# Designing a minibinder against deoxyribose-phosphate aldolase

The target is deoxyribose-phosphate aldolase from Enterobacteriaceae.

Target sequence: MTSKSRWQKPVRQSPTVQMKLTLCFPYRALMAGNEQVGFDLVKACKEACAAANVLLKVIIETGELKDEALIRKASEISIKAGADFIKTSTGKVAVNATPESARIMMEVIRDMGVEKTVGFKPAGGVRTAEDAQKYLAIADELFGG

Starting binder: MKLRIYIYRDGGSVIIVIIRENGNSKKPIEFEFPPDNPEEMIEFVFSLNEDDEIEIIEFPDEEFRDLFEEYEA

A model of the two together, with the target as the first chain:
């Protein structure tokens, strides 16, 4: 029993979420050795998003990349080109977010020093509080206090 | 640490964005929950560290807010 809320809650019901546009990174081109295509596409999309005051979320499709080096490279390219969020998966492939792939992507954010401005989204298979907590725990380890 | 939390609907899903603030550092993480059991997202919010200063900036609608407040009671 407690009569006191542990959180501050909104006084008004006025949702103010900023729009986000989602782009799928051209991961097949990267797998074929072409880094420039991904950079150019993300950069062009970010320029359009910035002009419209919309955030850009880039899906790298970790389940198709599979390899740690490719996951790191796609993340790095997306961030350098201006992505506001990097996202693991579409949710429509056989393998989506895993603790391993999420850790790799969050390590890239940390290693590039962009944790203040680049967000992360593990996608596919987050159904329970426990599912979400395992990814939050990784973020807390890498970025928390 | 200060947590600023936005909860909104996107299509059929419920999205939660947690911005973890330490001074001027803002560390956004986003989760997407299926629409058929909003109690899991509410349970997730209630699982957050009690020592953090938590501000919920946005609920997706009044039904979600009402459910959240019922869970709190």
């Amino acid at each position: 029993m407690t009569s006191k809320s542990r959180w501050q809650k909104p006084v008004r019901q006025s949702p103010t979420v900023q729009m986000k546009l989602t782009l799928c990174f051209p991961y097949r081109a990267l797998m074929a050795g072409n880094e420039q295509v991904g950079f150019d596409l993300v950069k062009a999309c970010k320029e359009a998003c910035a002009a419209a005051n919309v955030l850009l979320k880039v899906i790298i499709e970790t389940g198709e990349l599979k390899d740690e080096a490719l996951i790191r490279k796609a993340s790095e390219i997306s961030i350098k080109a201006g992505a506001d969020f990097i996202k693991t998966s579409t949710g429509k492939v056989a393998v989506n977010a895993t603790p391993e792939s999420a850790r790799i992507m969050m390590e890239v954010i940390r290693d590039m020093g962009v944790e203040k401005t680049v967000g992360f989204k593990p996608a596919g298979g987050v159904r329970t509080a426990e599912d979400a907590q395992k990814y939050l725990a990784i973020a807390d380890e890498l970025f928390g206090g | 640490m200060k947590l600023r939390i936005y909860i909104y609907r996107d299509g059929g899903s419920v999205i939660i964005v947690i911005i973890r603030e330490n001074g001027n550092s803002k560390k956004p993480i986003e989760f997407e929950f299926p629409p058929d059991n909003p109690e899991e997202m509410i349970e997730f919010v209630f699982s957050l560290n009690e020592d953090d200063e938590i501000e919920i900036i946005e609920f997706p609608d009044e039904e979600f807010r009402d459910l959240f407040e019922e869970y709190e009671a």

All structures and effects on binding here are a prediction model's estimates, presumably reasonable but not measured.

## The pairing strands

Round 1 makes the binder mutations I29→V and D36→N, and the design ranks far worse than the start, its parent. I29, on strand 3, lies against target F120 and L136, while loop residue D36 only grazes target R127. The mutant cannot be placed reliably on the target. Shortening a hydrophobic contact is the likelier cause, though neither mutation is tested alone.

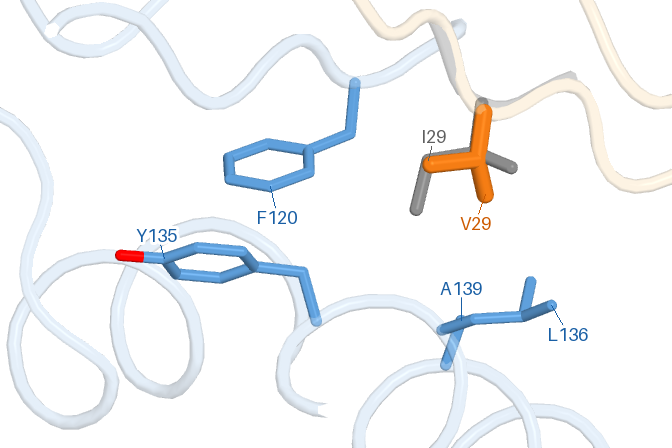
I29→V beside target F120, Y135, L136 and A139, with the old side chain gray, the new one orange and target residues blue. Throughout, dashed lines are the polar contacts of just the one model drawn; only those that persist from model to model count as bonds in the text.

In round 2, E55→Y with E58→Y is predicted to bind worse. Position 55, on strand 4, still touches target Q8. In the following loop, E58 rests on target P15 and T16 and hydrogen-bonds to the T16 backbone; tyrosine instead meets target P10 and pairs with the Q13 backbone, apparently a poor exchange.

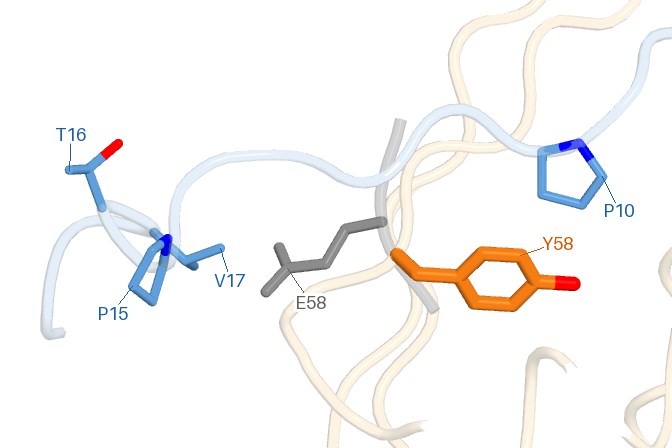
E58→Y with target P10, P15, T16 and V17.

Round 3 introduces S25→R and K27→F on strand 3, and the result ranks better, becoming the parent. R25 finds no lasting partner. K27 touched target E115 and F143; phenylalanine gives up a hydrogen bond to the F143 backbone but also reaches target M106, I109, G119, F120 and A139. Filling this largely nonpolar pocket plausibly explains the gain.

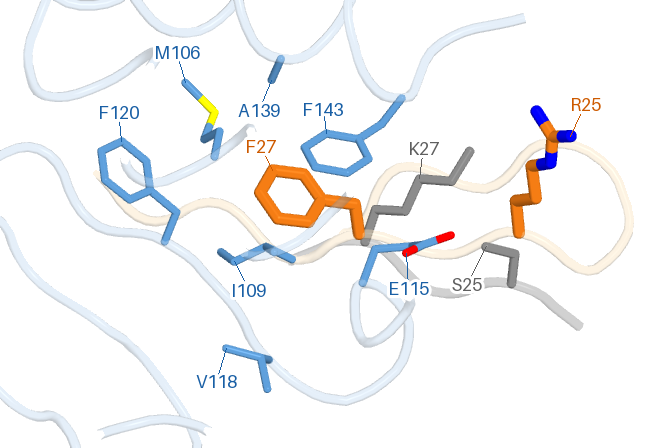
K27→F and S25→R with target M106, I109, F120, A139 and F143.

Round 4, E30→K with E32→Y, ranks far worse and yields no dependable binding pose. In the parent's strand 3, E30 forms salt bridges with target K20, K57 and K121, and E32 also pairs with K121. Removing both acids and adding a lysine probably turns attraction into repulsion.

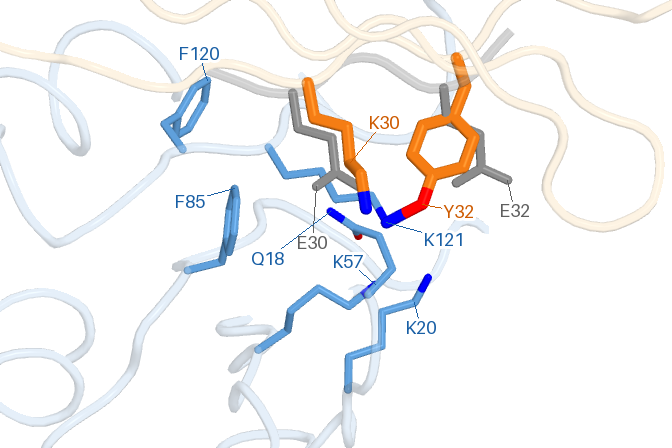
E30→K and E32→Y near target K20, K57, F85 and K121.

The round 5 pair, E30→I and E62→I, is predicted to destabilize the complex. Isoleucine 30 keeps the backbone hydrogen bond to target F120 and lies against target K20, F85 and K121, but cannot form salt bridges. Position 62, on helix 2, has no stable target contact either way, which points to the lost charge at 30.

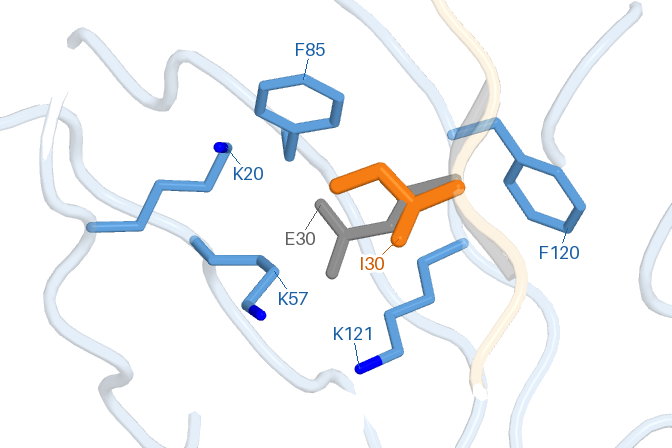
E30→I among target K20, K57, F85, F120 and K121.

Round 6 combines F27→M with E72→L and is predicted to be harmless, ranking about level with the parent, which stays. Methionine occupies nearly the same pocket, missing target A139, so an aromatic ring seems unnecessary. On helix 2, leucine 72 trades a hydrogen bond with target S5 for contact with target K4 and W7.

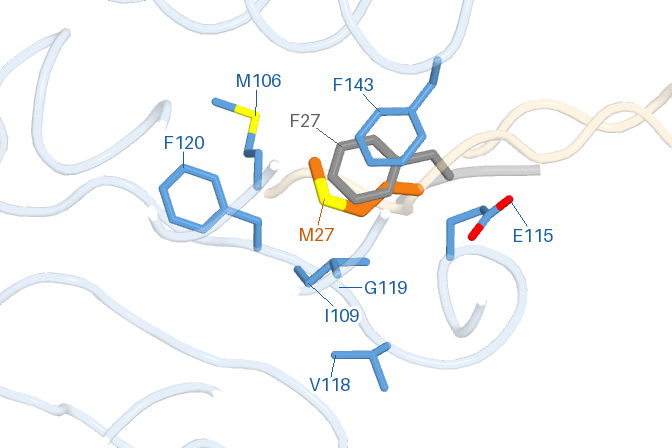
F27→M with target M106, I109, F120 and F143.

## In and around the target's helical face

In round 7, I15→M with F44→Y is inferior by the score. Position 15, on strand 2, stays at the fringe of the interface. F44, on helix 1, covers target A129, A132, Q133 and L136, whereas tyrosine loses L136. Its hydroxyl may fit poorly on this mostly nonpolar surface.

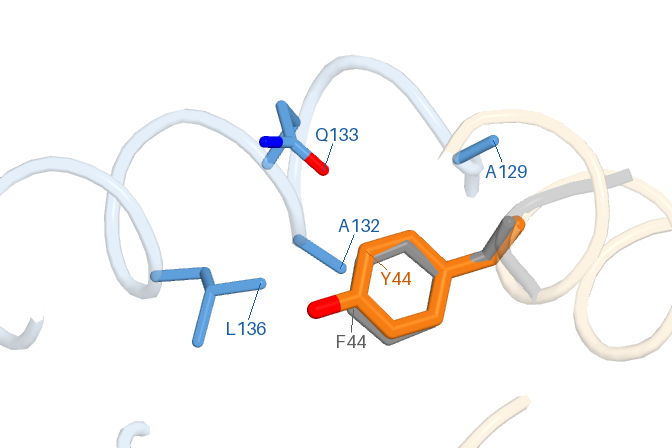
F44→Y against target A129, A132, Q133 and L136.

Round 8 tries M1→S and E32→Y, which together are predicted to be harmful. The binder's first residue loses its contact with target G144. Tyrosine 32 only brushes target K121 and V126, and the salt bridge to K121 is gone. Either loss could contribute.

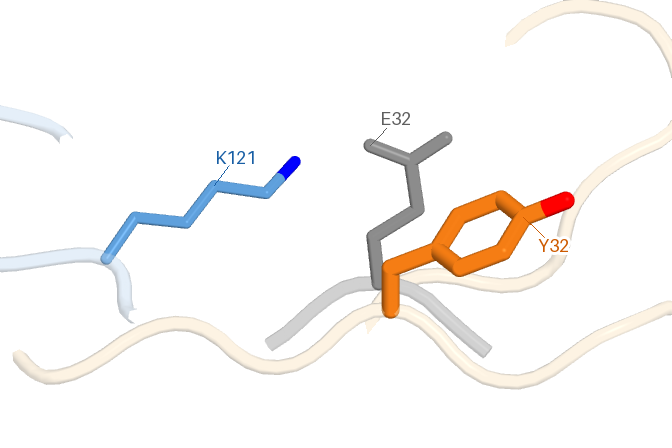
E32→Y beside target K121.

With Y8→F and R20→L, the round 9 design is predicted to bind better and becomes the parent. On strand 1, F8 stays against target V17 but drops the hydrogen bond to target K20. On strand 2, L20 gives up a salt bridge with target D140 and sits against target A139 and D140, while binder N22 gains a hydrogen bond to the target G144 backbone. A closer fit at the end of this target helix may outweigh the lost polar contacts.

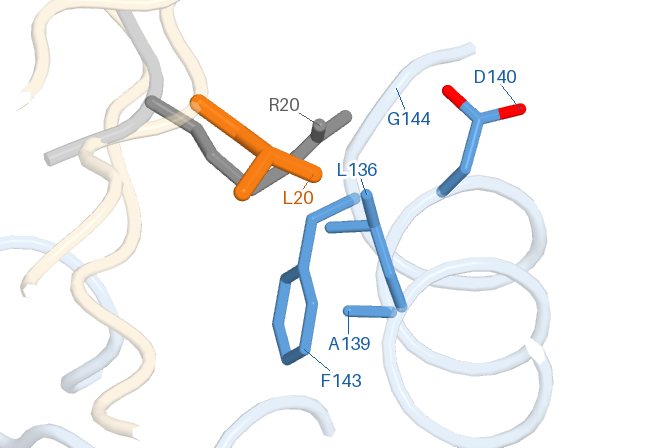
R20→L with target L136, A139, D140, F143 and G144.

Round 10 brings Y6→E and E40→K; the design is superior by the score, and both are carried forward. Position 6, on strand 1, loses target V17. On helix 1, E40 touched target T128 and hydrogen-bonded to the A129 backbone, whereas lysine only skims the target. These losses do not explain the gain, although elsewhere binder I29, F33 and V45 pick up target Y135, V126 and W7, respectively.

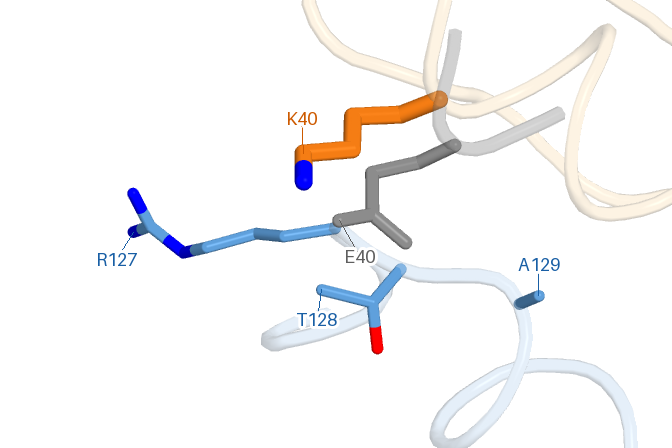
E40→K near target R127, T128 and A129.

In round 11, K26→Y with F31→Y is predicted to destabilize the complex greatly. Both lie on strand 3, where position 26 remains against target K116. F31 nestles among target P122, A132, Y135 and L136; tyrosine shifts its packing from L136 to target V126 and hydrogen-bonds to the A132 and L136 backbone. Those bonds may not repay the cost of burying a hydroxyl.

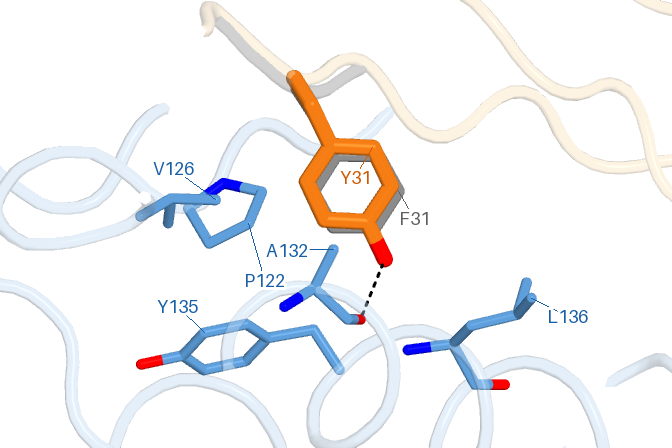
F31→Y among target P122, V126, A132, Y135 and L136.

## The side facing the target's N-terminal segment

Round 12, K2→R with F64→T, ranks worse. Neither position, on strand 1 and helix 2 respectively, holds a steady target contact before or after, so direct contacts offer no explanation. Losing the phenylalanine may disturb the binder's own fold; binder F33 does slip from target V126 and A132.

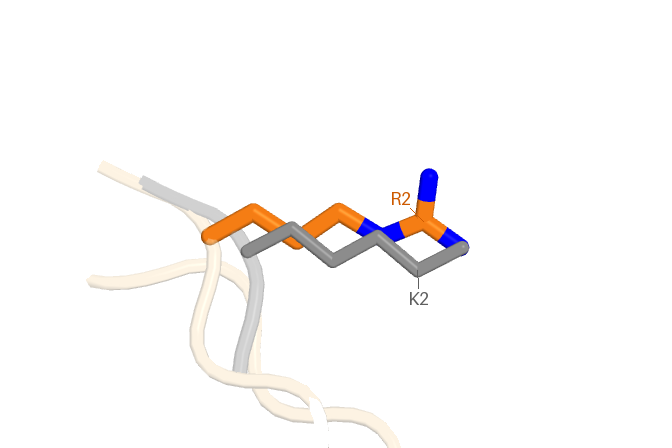
K2→R, with no target residue close enough to draw.

Round 13 pairs K2→R with I56→V and is predicted to bind worse. R2 again stays clear of the target. I56, on strand 4, lies against target W7 and P10 and pairs with the Q8 backbone; valine keeps only W7. Binder I54 also loses its backbone bond to Q8, suggesting that the larger side chain holds this target segment in register.

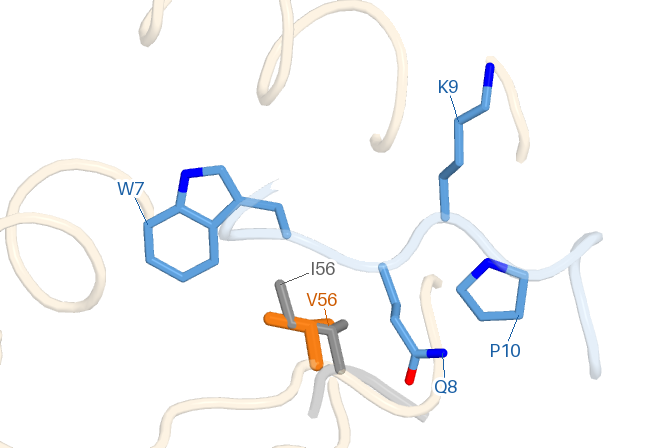
I56→V with target W7, Q8, K9 and P10.

K2→R and F68→Y, in round 14, are predicted to be harmful. F68, on helix 2, touches target W7, but tyrosine does not, and binder V45 and F46 lose W7 too. The hydroxyl may disrupt a nonpolar cradle for the tryptophan. K2→R, never tested alone, could contribute in rounds 12 to 14.

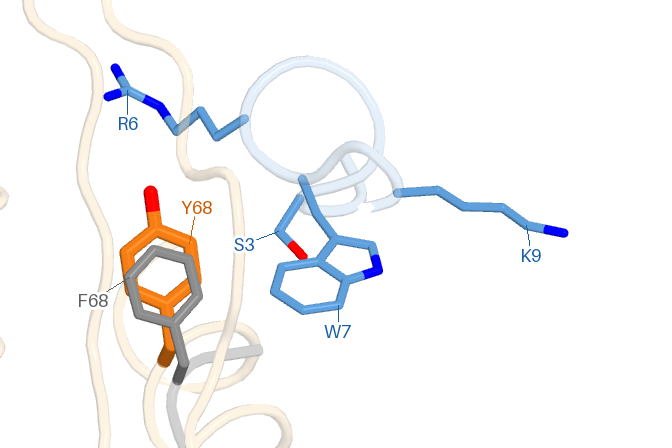
F68→Y near target S3, R6, W7 and K9.

## Strand 3 and the binder's helices

Round 15 makes F27→Y and E72→A, and the design is far inferior by the score. Tyrosine 27 loses target M106 and F120, which both phenylalanine and methionine reach, so the pocket appears to disfavor a polar tip. Alanine 72 also forfeits this parent's hydrogen bond to target W7 and salt bridge to target K9, so the blame may be shared.

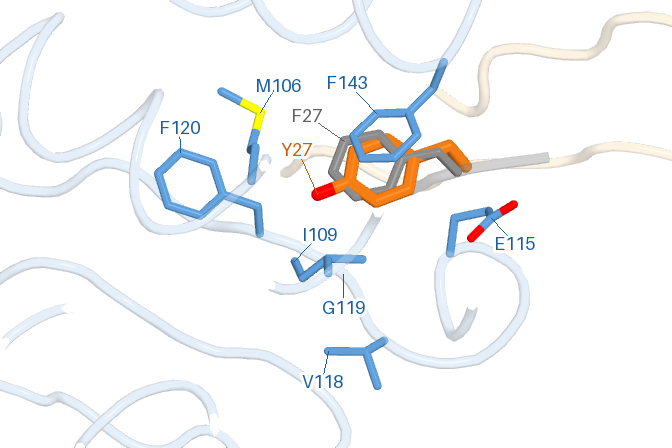
F27→Y with target M106, I109, E115, F120 and F143.

In round 16, V17→L with E32→D ranks worse. Binder L17, on strand 2, newly reaches target F85, and D32 keeps the salt bridge to target K121, so the local contacts do not account for the result. The losses are distant, where binder E55 and I56 let go of target Q8.

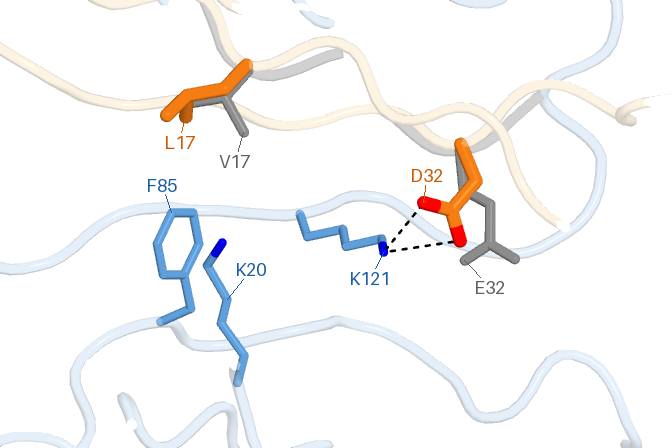
E32→D and V17→L with target K20, F85 and K121.

Round 17 joins F44→Y to E55→H and is predicted to bind far worse. Tyrosine 44 hydrogen-bonds to target Q133 but again loses target L136, while histidine 55 leaves target Q8. Together with round 7, this suggests a preference for phenylalanine at 44, though neither round isolates it.

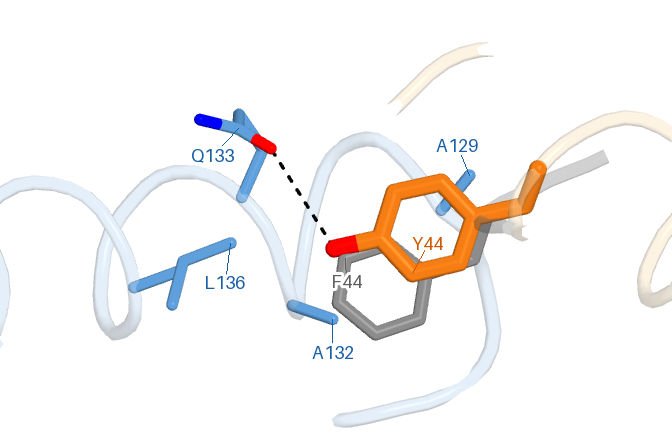
F44→Y beside target A129, A132, Q133 and L136.

## The whole interface

The best design is the parent set in round 10, which ranks far better than the start and has a confidently predicted interface. It carries Y6→E, Y8→F, R20→L, S25→R, K27→F and E40→K.

Final binder: MKLRIEIFRDGGSVIIVIILENGNRKFPIEFEFPPDNPEKMIEFVFSLNEDDEIEIIEFPDEEFRDLFEEYEA

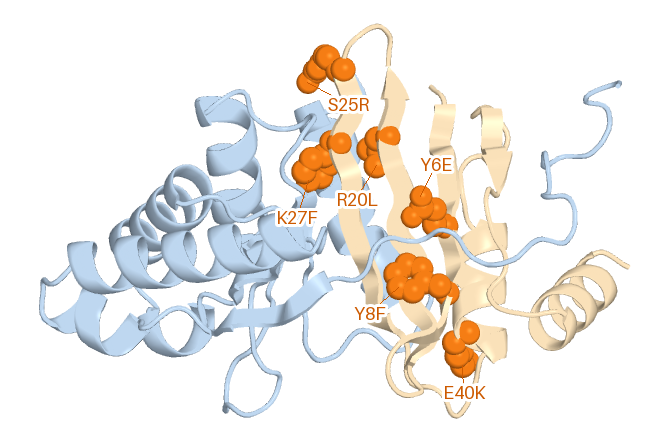
The final complex, with the target pale blue, the binder pale orange and side chains that differ from the start as orange spheres.

The predictions favor a binder whose strand 3 pairs with the target backbone at F120 and matches each side chain to its surroundings. Binder position 27 suits a large nonpolar residue, phenylalanine or apparently methionine, with isoleucine at 29 and phenylalanine at 31. Glutamates at 30 and 32 answer the target's lysine cluster. Binder L20 and F44 offer nonpolar surfaces to the target helix bearing L136 and A139, while binder I56 and F68 enclose target W7.

Because mutations come in pairs, each single preference is an inference. Still, the predictions disfavor removing the charge at 30 or 32, trimming isoleucine to valine at 29 or 56, and replacing phenylalanine with tyrosine at 27, 31, 44 or 68, even where tyrosine finds a new hydrogen bond.